Tuning an antibody Fv against a bacterial anti-sigma factor antagonist

The starting design is an antibody Fv, a heavy and a light variable domain, set against helices and loops of a bacterial anti-sigma factor antagonist. All structures and binding effects described here come from computation, not from experiment.

Target sequence: MALKMTNREVDGVSVVALDGRIVLGEESNALREKVKGLISAGKKKIVLNMDNVTFIDSAGLGTLVAAHHSAKSQGAGLRLCHLGSKFQEVLQITKLMTVFDVYNTEAEAVASFSK

Starting design: VH: QVQLQQSGPGLVKPSQTLSLTCAISGDSVGADGTALNWIRQSPSRGLEWLGRILRLFRFRNDYALSVKSRITINPDTSKNQFSLQLNSVTPEDTAVYYCARLLLNIESRRDIWGQGTLVTVSS VL: DIQMTQSPSSLSASVGDRVTITCRASQTINVILAWYQQKPGKAPKLLIYAADNLLSGVPSRFSGSGSGTDFTLTISSLQPEDFATYYCQQRYNNYTFGQGTKVEIK

Co-folded model of the target and the binder:
């Protein structure tokens, strides 16, 4: 599997650091199950840190969209950070730029859960 | 290693159809997250993007407005190729034509260009 | 289609000079802009994507900046192999190239 996921807690927020490729197959399945598992464990504040994501295909994008909507439907919030300029072309062409809650840094994403 | 090899005639008469083919080796024409393009270059126009086939779950075609009424780009998955057809050519369509795989994703080495084909449109 | 205007159309420079090329889009393209180098008889070679991301294997003397409509390619210390034509390309909705900037040895 070409995706590593490291989980930690920051100020009551579950932060999942993603390292590698978010693609069709076991990588996308593992990401889906990670988010599902956090929500099932009662975690309502989730940040996916994309800083070390090197590749994402259309199945990976679909998995992120589904995770966003699934979290929302269950009273949880999902934030992405460090998506950066490098994914903007694919987000623009797929018209997904406004679908996600995206932050430049992990700190900003974590802070977004506090008003 | 991905390579693009172009083929097709170098001389086309006015009002005829320009047809070129680009063969892909080392990857699939249907590879997810890629854009397969035709681009031409002439001294008067520089680099001019003509159109693409975009693979995201299924194929999608986008064409430049300047040629949209005359252009067709088709994949051929059985031969691992994609084609350009440009109808009703004039001498202004004389150019070096390139096929190119321009990557939508940032990780891997991306832009792979064909060798170029000079197409001259004249009587 | 989005139009891309480069400045200058050509320039002469000496080895070691700092070279700056600008590109302006007719509407915002955020940072979805690429820079290419082309040498005579060869296909264009991608140098920079998403305005400021240098491709692996491209020398660090190349850099890009900008967002919205105004973008810059900089060569911090021009080398003999850098004499070429440079193109910007927007990738925001389709693909449109600038007209090119020829960099020549003085």
């Amino acid at each position: 599997m070409a995706l590593k996921m490291t989980n930690r807690e920051v100020d009551g927020v579950s932060v999942v650091a993603l390292d590698g490729r978010i693609v069709l197959g076991e990588e996308s399945n593992a990401l889906r199950e990670k988010v599902k598992g956090l929500i099932s464990a009662g975690k309502k504040k989730i940040v996916l840190n994309m800083d070390n994501v090197t590749f994402i295909d259309s199945a990976g994008l679909g998995t992120l969209v589904a995770a966003h909507h699934s979290a929302k439907s269950q009273g949880a919030g999902l934030r992405l950070c460090h998506l950066g300029s490098k994914f903007q072309e694919v987000l623009q062409i797929t018209k997904l730029m406004t679908v996600f809650d995206v932050y430049n840094t992990e700190a900003e994403a974590v802070a977004s859960f506090s008003k | 290693q991905v390579q693009l090899q172009q083929s097709g005639p170098g001389l086309v008469k006015p009002s005829q159809t320009l047809s070129l083919t680009c063969a892909i080796s080392g990857d699939s024409v249907g590879a997810d997250g890629t854009a397969l393009n035709w681009i031409r270059q002439s001294p008067s126009r520089g680099l001019e993007w003509l159109g693409r086939i975009l693979r995201l779950f299924r194929f999608r075609n986008d064409y430049a407005l300047s040629v949209k009424s005359r252009i067709t780009i088709n994949p051929d998955t059985s031969k691992n190729q994609f084609s350009l057809q440009l109808n009703s050519v004039t001498p202004e369509d004389t150019a070096v034509y390139y096929c190119a795989r321009l990557l939508l994703n940032i990780e891997s080495r991306r832009d792979i260009w064909g060798q170029g084909t000079l197409v001259t449109v004249s009587s | 289609d989005i139009q891309m205007t480069q400045s200058p159309s050509s320039l002469s420079a000496s080895v070691g000079d700092r070279v700056t090329i600008t590109c302006r889009a007719s509407q915002t393209i955020n940072v979805i802009l690429a820079w290419y180098q082309q040498k005579p008889g060869k296909a264009p070679k991608l140098l920079i994507y998403a305005a400021d991301n240098l491709l692996s294997g491209v020398p660090s003397r190349f850099s890009g900046s900008g967002s919205g409509t105004d973008f810059t390619l900089t060569i911090s210390s021009l080398q003999p192999e850098d004499f070429a034509t440079y193109y910007c390309q927007q990738r925001y909705n389709n693909y449109t190239f600038g007209q090119g900037t020829k960099v020549e040895i003085k």

Numbering runs sequentially along each chain, not by an antibody scheme. Binder residues are marked heavy or light, and all others belong to the target.

At the start, CDR-H3 reaches Thr54, Phe55, Ile56, Lys86 and Glu89, and its heavy Glu107 forms a salt bridge with Arg21. CDR-H2 rests against Ser58, Ile93 and Thr94, while heavy Asp32 hydrogen-bonds to Ser58, close to the like charge of Asp57. The light chain follows the helix from Ser85 to Gln92, where light Arg91 pairs with Glu89.

1. Does the light N53L mutant lose affinity for the target? Yes, the predicted loss is large. Light Asn53, in CDR-L2, hydrogen-bonds to Ser85, and with leucine there the complex cannot be modelled with confidence. Leucine is similar in size but has no polar group, so the lost bond is a plausible cause. The starting design remains the running best.

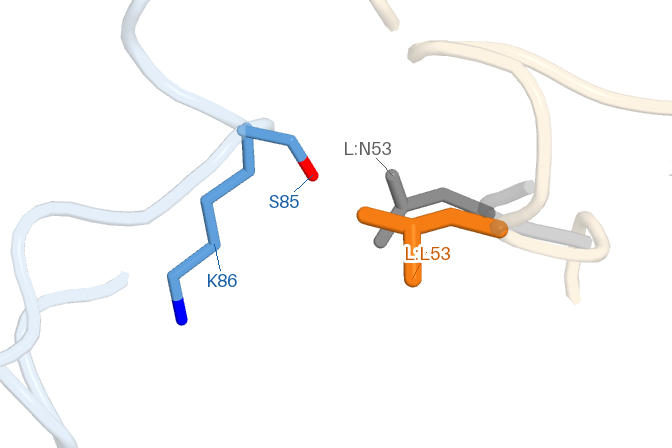
Light N53L, laid onto the earlier pose near target Ser85 and Lys86, with the old side chain gray, the new one orange and target residues blue. Dashes in these pictures mark polar contacts in a single prediction; a bond that most other predictions lack is treated as absent in the text.

2. Where does the heavy G33L + R110Q mutant stand relative to the running best? It is ahead in predicted binding, and both mutations carry forward. Heavy Gly33, in CDR-H1, has no lasting contact, whereas leucine reaches Asp57 and Leu61. Heavy position 110, in CDR-H3, makes no stable contact as either arginine or glutamine. Elsewhere, light Asn53 gains contact with Lys86, heavy Glu107 loses its hydrogen bond to Thr54, and heavy Arg60 nears the like charge of Lys95. New nonpolar packing on Leu61 is a likely benefit, though neither mutation is tested alone.

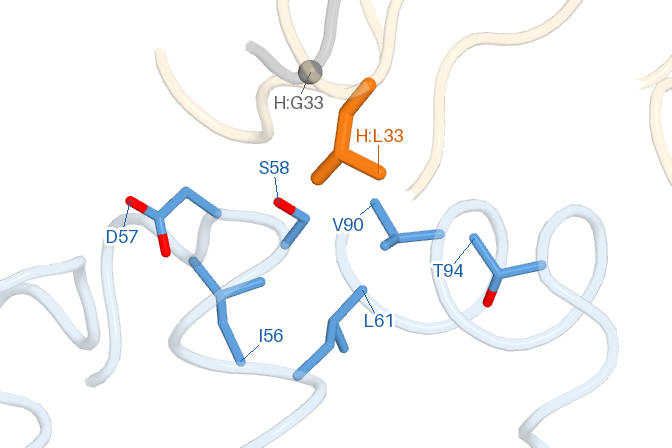
Heavy G33L with target Ile56, Asp57, Ser58, Leu61, Val90 and Thr94.

3. What happens to affinity when heavy N105D is introduced? Predicted affinity rises, and this mutant becomes the running best. The CDR-H3 residue lies against Phe55 before and after, so its own contacts do not explain the gain. Further away, heavy Arg52 gains a hydrogen bond to the Ile93 backbone as heavy Arg60 loses one, heavy Leu33 reaches Ser58, and heavy Leu56 reaches Leu96. Heavy Asp32 leaves Asp57 and gives up its bond to the Ser58 backbone. The added charge may act by subtly reseating the loops.

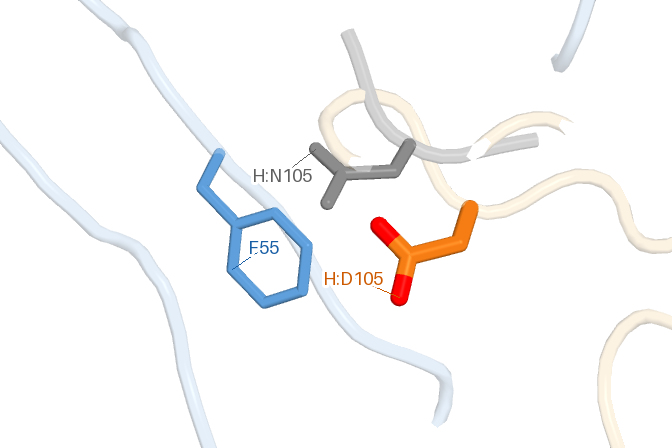
Heavy N105D beside target Phe55.

4. Does combining heavy L56D with light Y49S + Y92Q cost affinity? Yes, predicted affinity drops sharply, and the mutant is set aside. Heavy Leu56, in CDR-H2, packs against Ser58, Thr94 and Leu96, but aspartate only grazes Ser58 and Thr94. Light Tyr49, in the framework, covers Lys86 and Glu89, which serine does not reach. Light Tyr92, in CDR-L3, rests on Gln92 and bonds to it through its backbone, while glutamine hardly meets it. Heavy Arg109 also loses its hold on Lys86 and Glu89. Each mutation removes packing, so all could contribute.

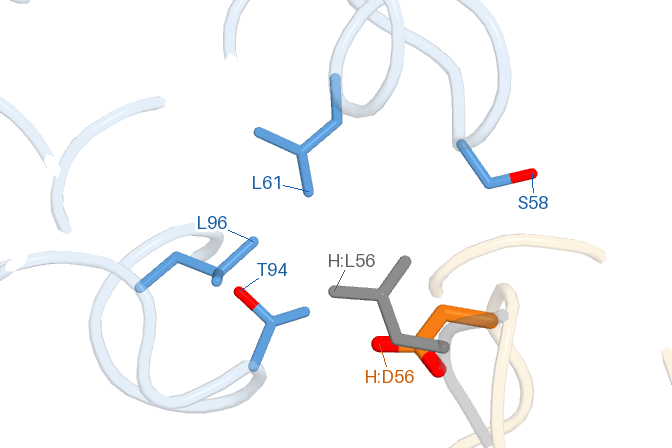
Heavy L56D with target Ser58, Leu61, Thr94 and Leu96.

5. How does heavy L54R with light N53Y + R91S compare with the running best? It is predicted to fall far behind and is not kept. Heavy Leu54, in CDR-H2, sits against Thr94. Light Asn53 bonds to Ser85 and touches Lys86, and light Arg91, in CDR-L3, bridges to Glu89 and lies on Ile93. The mutant has no reliable modelled position, so its new contacts are unknown. Serine cannot supply the salt bridge, and replacing light Asn53 again accompanies a large loss, but the effects cannot be separated.

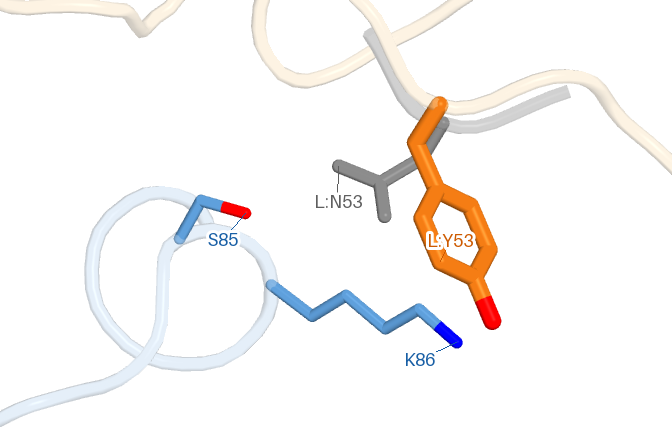
Light N53Y, laid onto the earlier pose near target Ser85 and Lys86.

6. What does light N93Q do to affinity? Predicted affinity holds steady, and the running best stands. Light Asn93, in CDR-L3, only brushes Lys95, and the longer glutamine finds no consistent partner. This marginal contact seems to matter little.

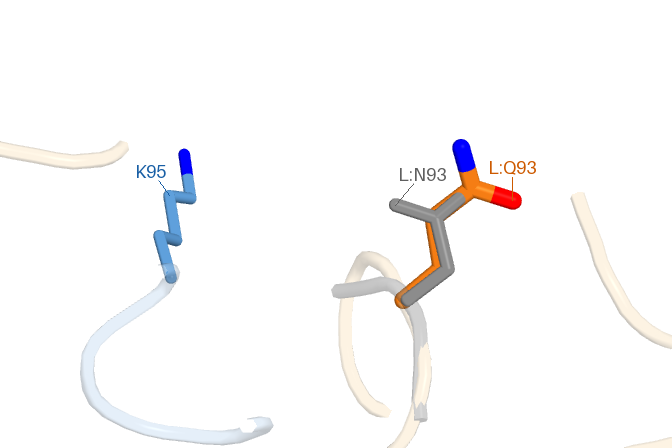
Light N93Q near target Lys95.

7. Is affinity lost with heavy L104I + I106W and light A50Y? Yes, it is predicted to weaken, and the mutations are dropped. In CDR-H3, heavy position 104 trades packing on Ile93 for a backbone hydrogen bond to Lys86. Heavy Trp106 keeps isoleucine's contacts with Phe55, Lys86 and Phe87 and adds Thr54 and Ile56. In CDR-L2, light Tyr50 retains alanine's contacts with Ser85 and Glu89, adds Lys86, and bonds to Glu89 through its side chain instead of its backbone. However, heavy Asp105 leaves Phe55, and heavy Arg52 loses its bond to Ile93. The large rings may gain contacts by displacing useful ones.

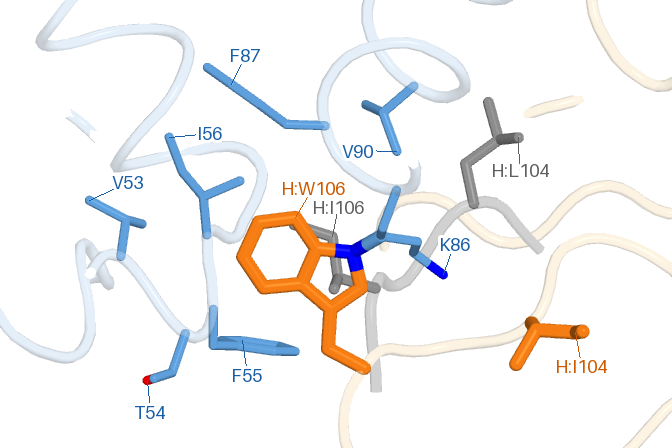
Heavy I106W + L104I with target Val53, Thr54, Phe55, Ile56, Lys86, Phe87 and Val90.

8. Where does heavy R55Y + F57G + I106L stand against the running best? It comes out ahead in predicted binding, and all three mutations carry forward. In CDR-H2, heavy position 55 has no lasting contact either way, and heavy position 57 gives up packing on Gly62 for a faint touch on Ser58. Heavy Leu106 keeps Phe55, Lys86 and Phe87 and extends to Thr54, Ile56 and Val90. Elsewhere, heavy Asp32 regains the Ser58 backbone and returns near Asp57, while heavy Leu56 leaves Leu96. Leucine branches farther from the backbone than isoleucine and may fit this largely hydrophobic patch better, although no mutant isolates it.

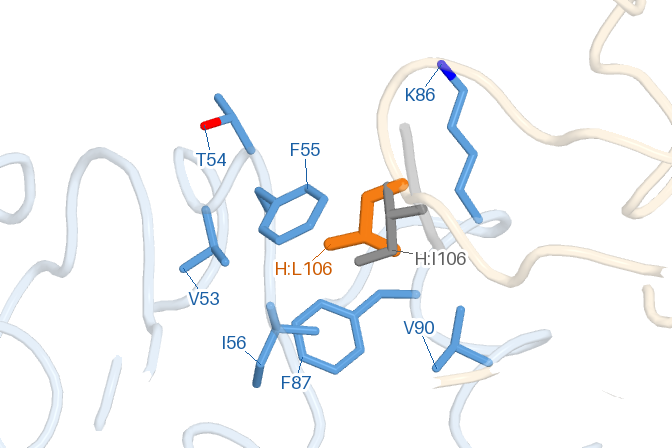
Heavy I106L with target Val53, Thr54, Phe55, Ile56, Lys86, Phe87 and Val90.

9. What happens to affinity when heavy L56F is introduced? Predicted affinity falls steeply, so leucine stays. Heavy Leu56 now rests on Ser58, and phenylalanine adds Leu61, Thr94 and Leu96. Yet heavy Arg52 and heavy Arg109 lose their hydrogen bonds to the backbone of Ile93 and Lys86, respectively, and heavy Leu106 leaves Ile56. The ring may shift the heavy chain enough to spoil contacts worth more than those it adds.

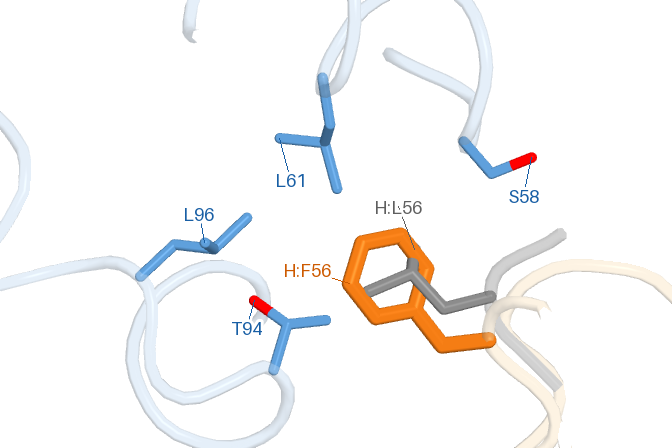
Heavy L56F with target Ser58, Leu61, Thr94 and Leu96.

10. Does the heavy G57R + L106Y + R109K mutant lose affinity? Yes, by a wide predicted margin, and the running best is unchanged. Heavy Arg57 lacks even glycine's faint contact with Ser58. Heavy Tyr106 abandons the whole patch around Phe55 and Phe87 and instead hydrogen-bonds to Glu89. In CDR-H3, heavy Arg109 binds the Lys86 backbone and forms a salt bridge with Glu89, but lysine does neither, perhaps because it lacks arginine's broad, forked tip. Light-chain packing on Ser85 and Gln92 also slips. The CDR-H3 losses are the likeliest causes, though they come together.

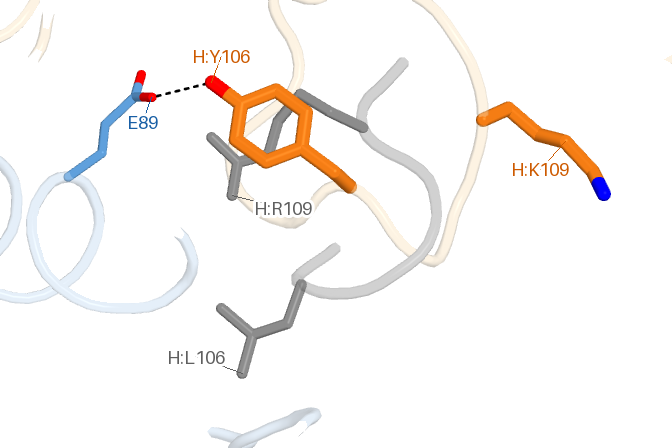
Heavy L106Y + R109K near target Glu89, with the old binder laid onto the new pose.

11. How does heavy A31S compare with the running best? The two are level in predicted binding, and alanine is retained. Neither residue at this CDR-H1 position holds a contact with the target, so the added hydroxyl apparently has nothing to offer.

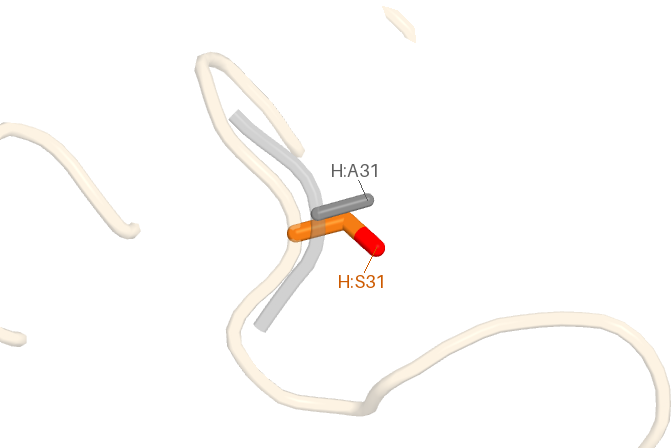
Heavy A31S, with no target residue close enough to draw.

12. What becomes of affinity with heavy L54F + L56T + L102F? It is predicted to fall a long way, and the mutant is discarded. Heavy Phe54 adds Ile93 to leucine's contact with Thr94, but the shorter heavy Thr56 only skims Ser58 and Thr94. In CDR-H3, heavy Phe102 loses leucine's slight contact with Ile93. Heavy Leu33 also leaves Leu61, heavy Arg52 loses its Ile93 bond while heavy Arg60 gains one, and the salt bridge from heavy Asp62 to Lys95 breaks. Reshaping CDR-H2 may unsettle this side of the interface, but no single mutation can be blamed.

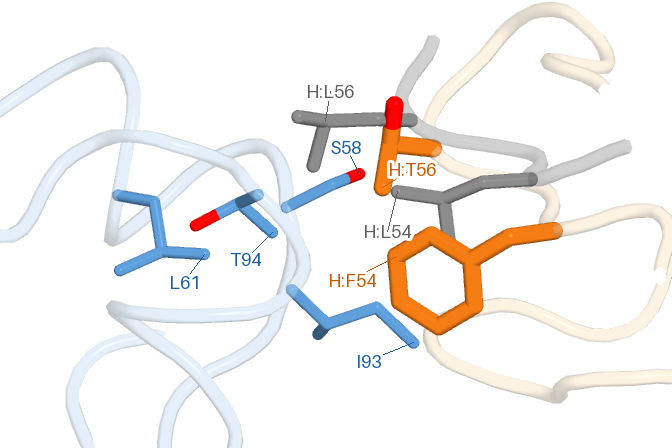
Heavy L54F + L56T with target Ser58, Leu61, Ile93 and Thr94.

13. Does heavy R60S cost any affinity? No, predicted affinity is preserved, and the running best stands. Heavy Arg60, in CDR-H2, approaches the target in some earlier designs but has no stable contact in this one. Serine has none either, which probably explains the tolerance.

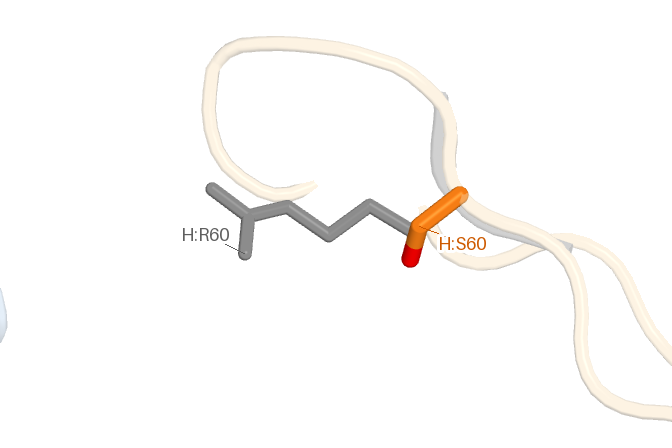
Heavy R60S, with no target residue near enough to show.

14. Where does heavy R58S stand relative to the running best? It is level in predicted binding and is not adopted. Neither arginine nor serine engages the target from this CDR-H2 position, so the charge appears dispensable.

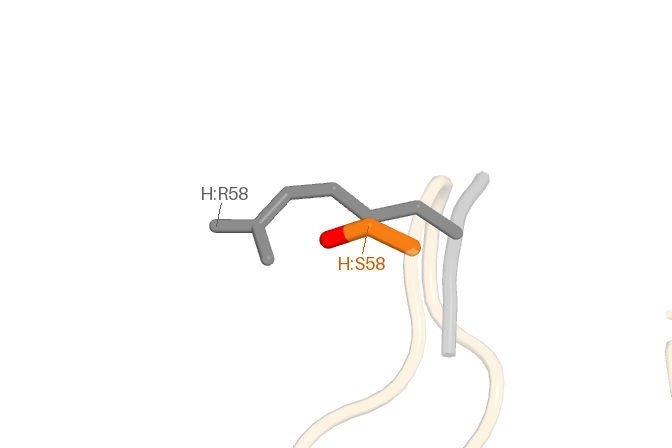
Heavy R58S, with no target residue in drawing range.

The best design overall is mutant 8, which carries heavy G33L + R55Y + F57G + N105D + I106L + R110Q and the original light chain. Its interface is modelled with confidence, and it is predicted to bind far better than the start.

Final design: VH: QVQLQQSGPGLVKPSQTLSLTCAISGDSVGADLTALNWIRQSPSRGLEWLGRILYLGRFRNDYALSVKSRITINPDTSKNQFSLQLNSVTPEDTAVYYCARLLLDLESRQDIWGQGTLVTVSS VL: DIQMTQSPSSLSASVGDRVTITCRASQTINVILAWYQQKPGKAPKLLIYAADNLLSGVPSRFSGSGSGTDFTLTISSLQPEDFATYYCQQRYNNYTFGQGTKVEIK

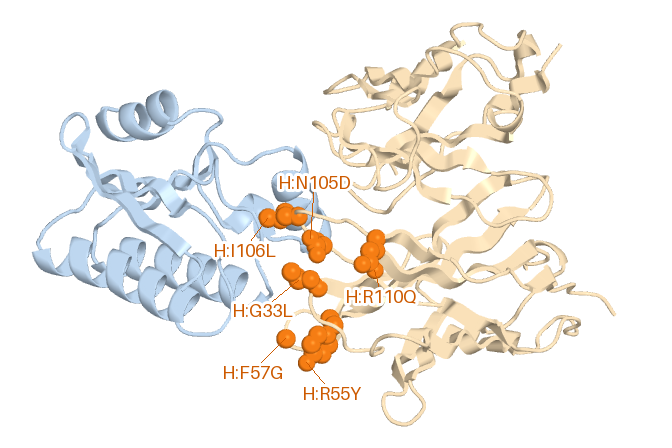
The final complex, with the target pale blue, the binder pale orange and side chains that differ from the start as orange spheres.

What does this target want from a binder? The predictions favor medium-sized aliphatic side chains on its nonpolar surfaces: heavy Leu106 among Phe55, Ile56, Phe87 and Val90, heavy Leu33 on Leu61, and heavy Leu104 and Leu54 on Ile93 and Thr94. They also favor leucine at heavy 56, beside Ser58, and aspartate over asparagine at heavy 105, beside Phe55.

Around this packing, the favored design has specific polar partners. Heavy Arg109 and light Arg91 pair with Glu89, heavy Asp62 with Lys95, heavy Arg52 with the Ile93 backbone, and heavy Asp32 with Ser58. Light Asn53 bonds to Ser85, while light Tyr49 and Tyr92 lie along the same helix. Of these roles, only that of light Asn53 is tested alone.

The predictions argue against replacing light Asn53 with a nonpolar residue, or heavy Leu56 with phenylalanine. Combinations that put aromatic rings at heavy 54 or 106, shorten heavy 56, or remove the arginines facing Glu89 also fare poorly. Heavy 31, 58 and 60 and light 93 tolerate the changes tried without gaining from them. Above all, the predictions favor added packing that leaves the surrounding hydrogen bonds and salt bridges largely in place.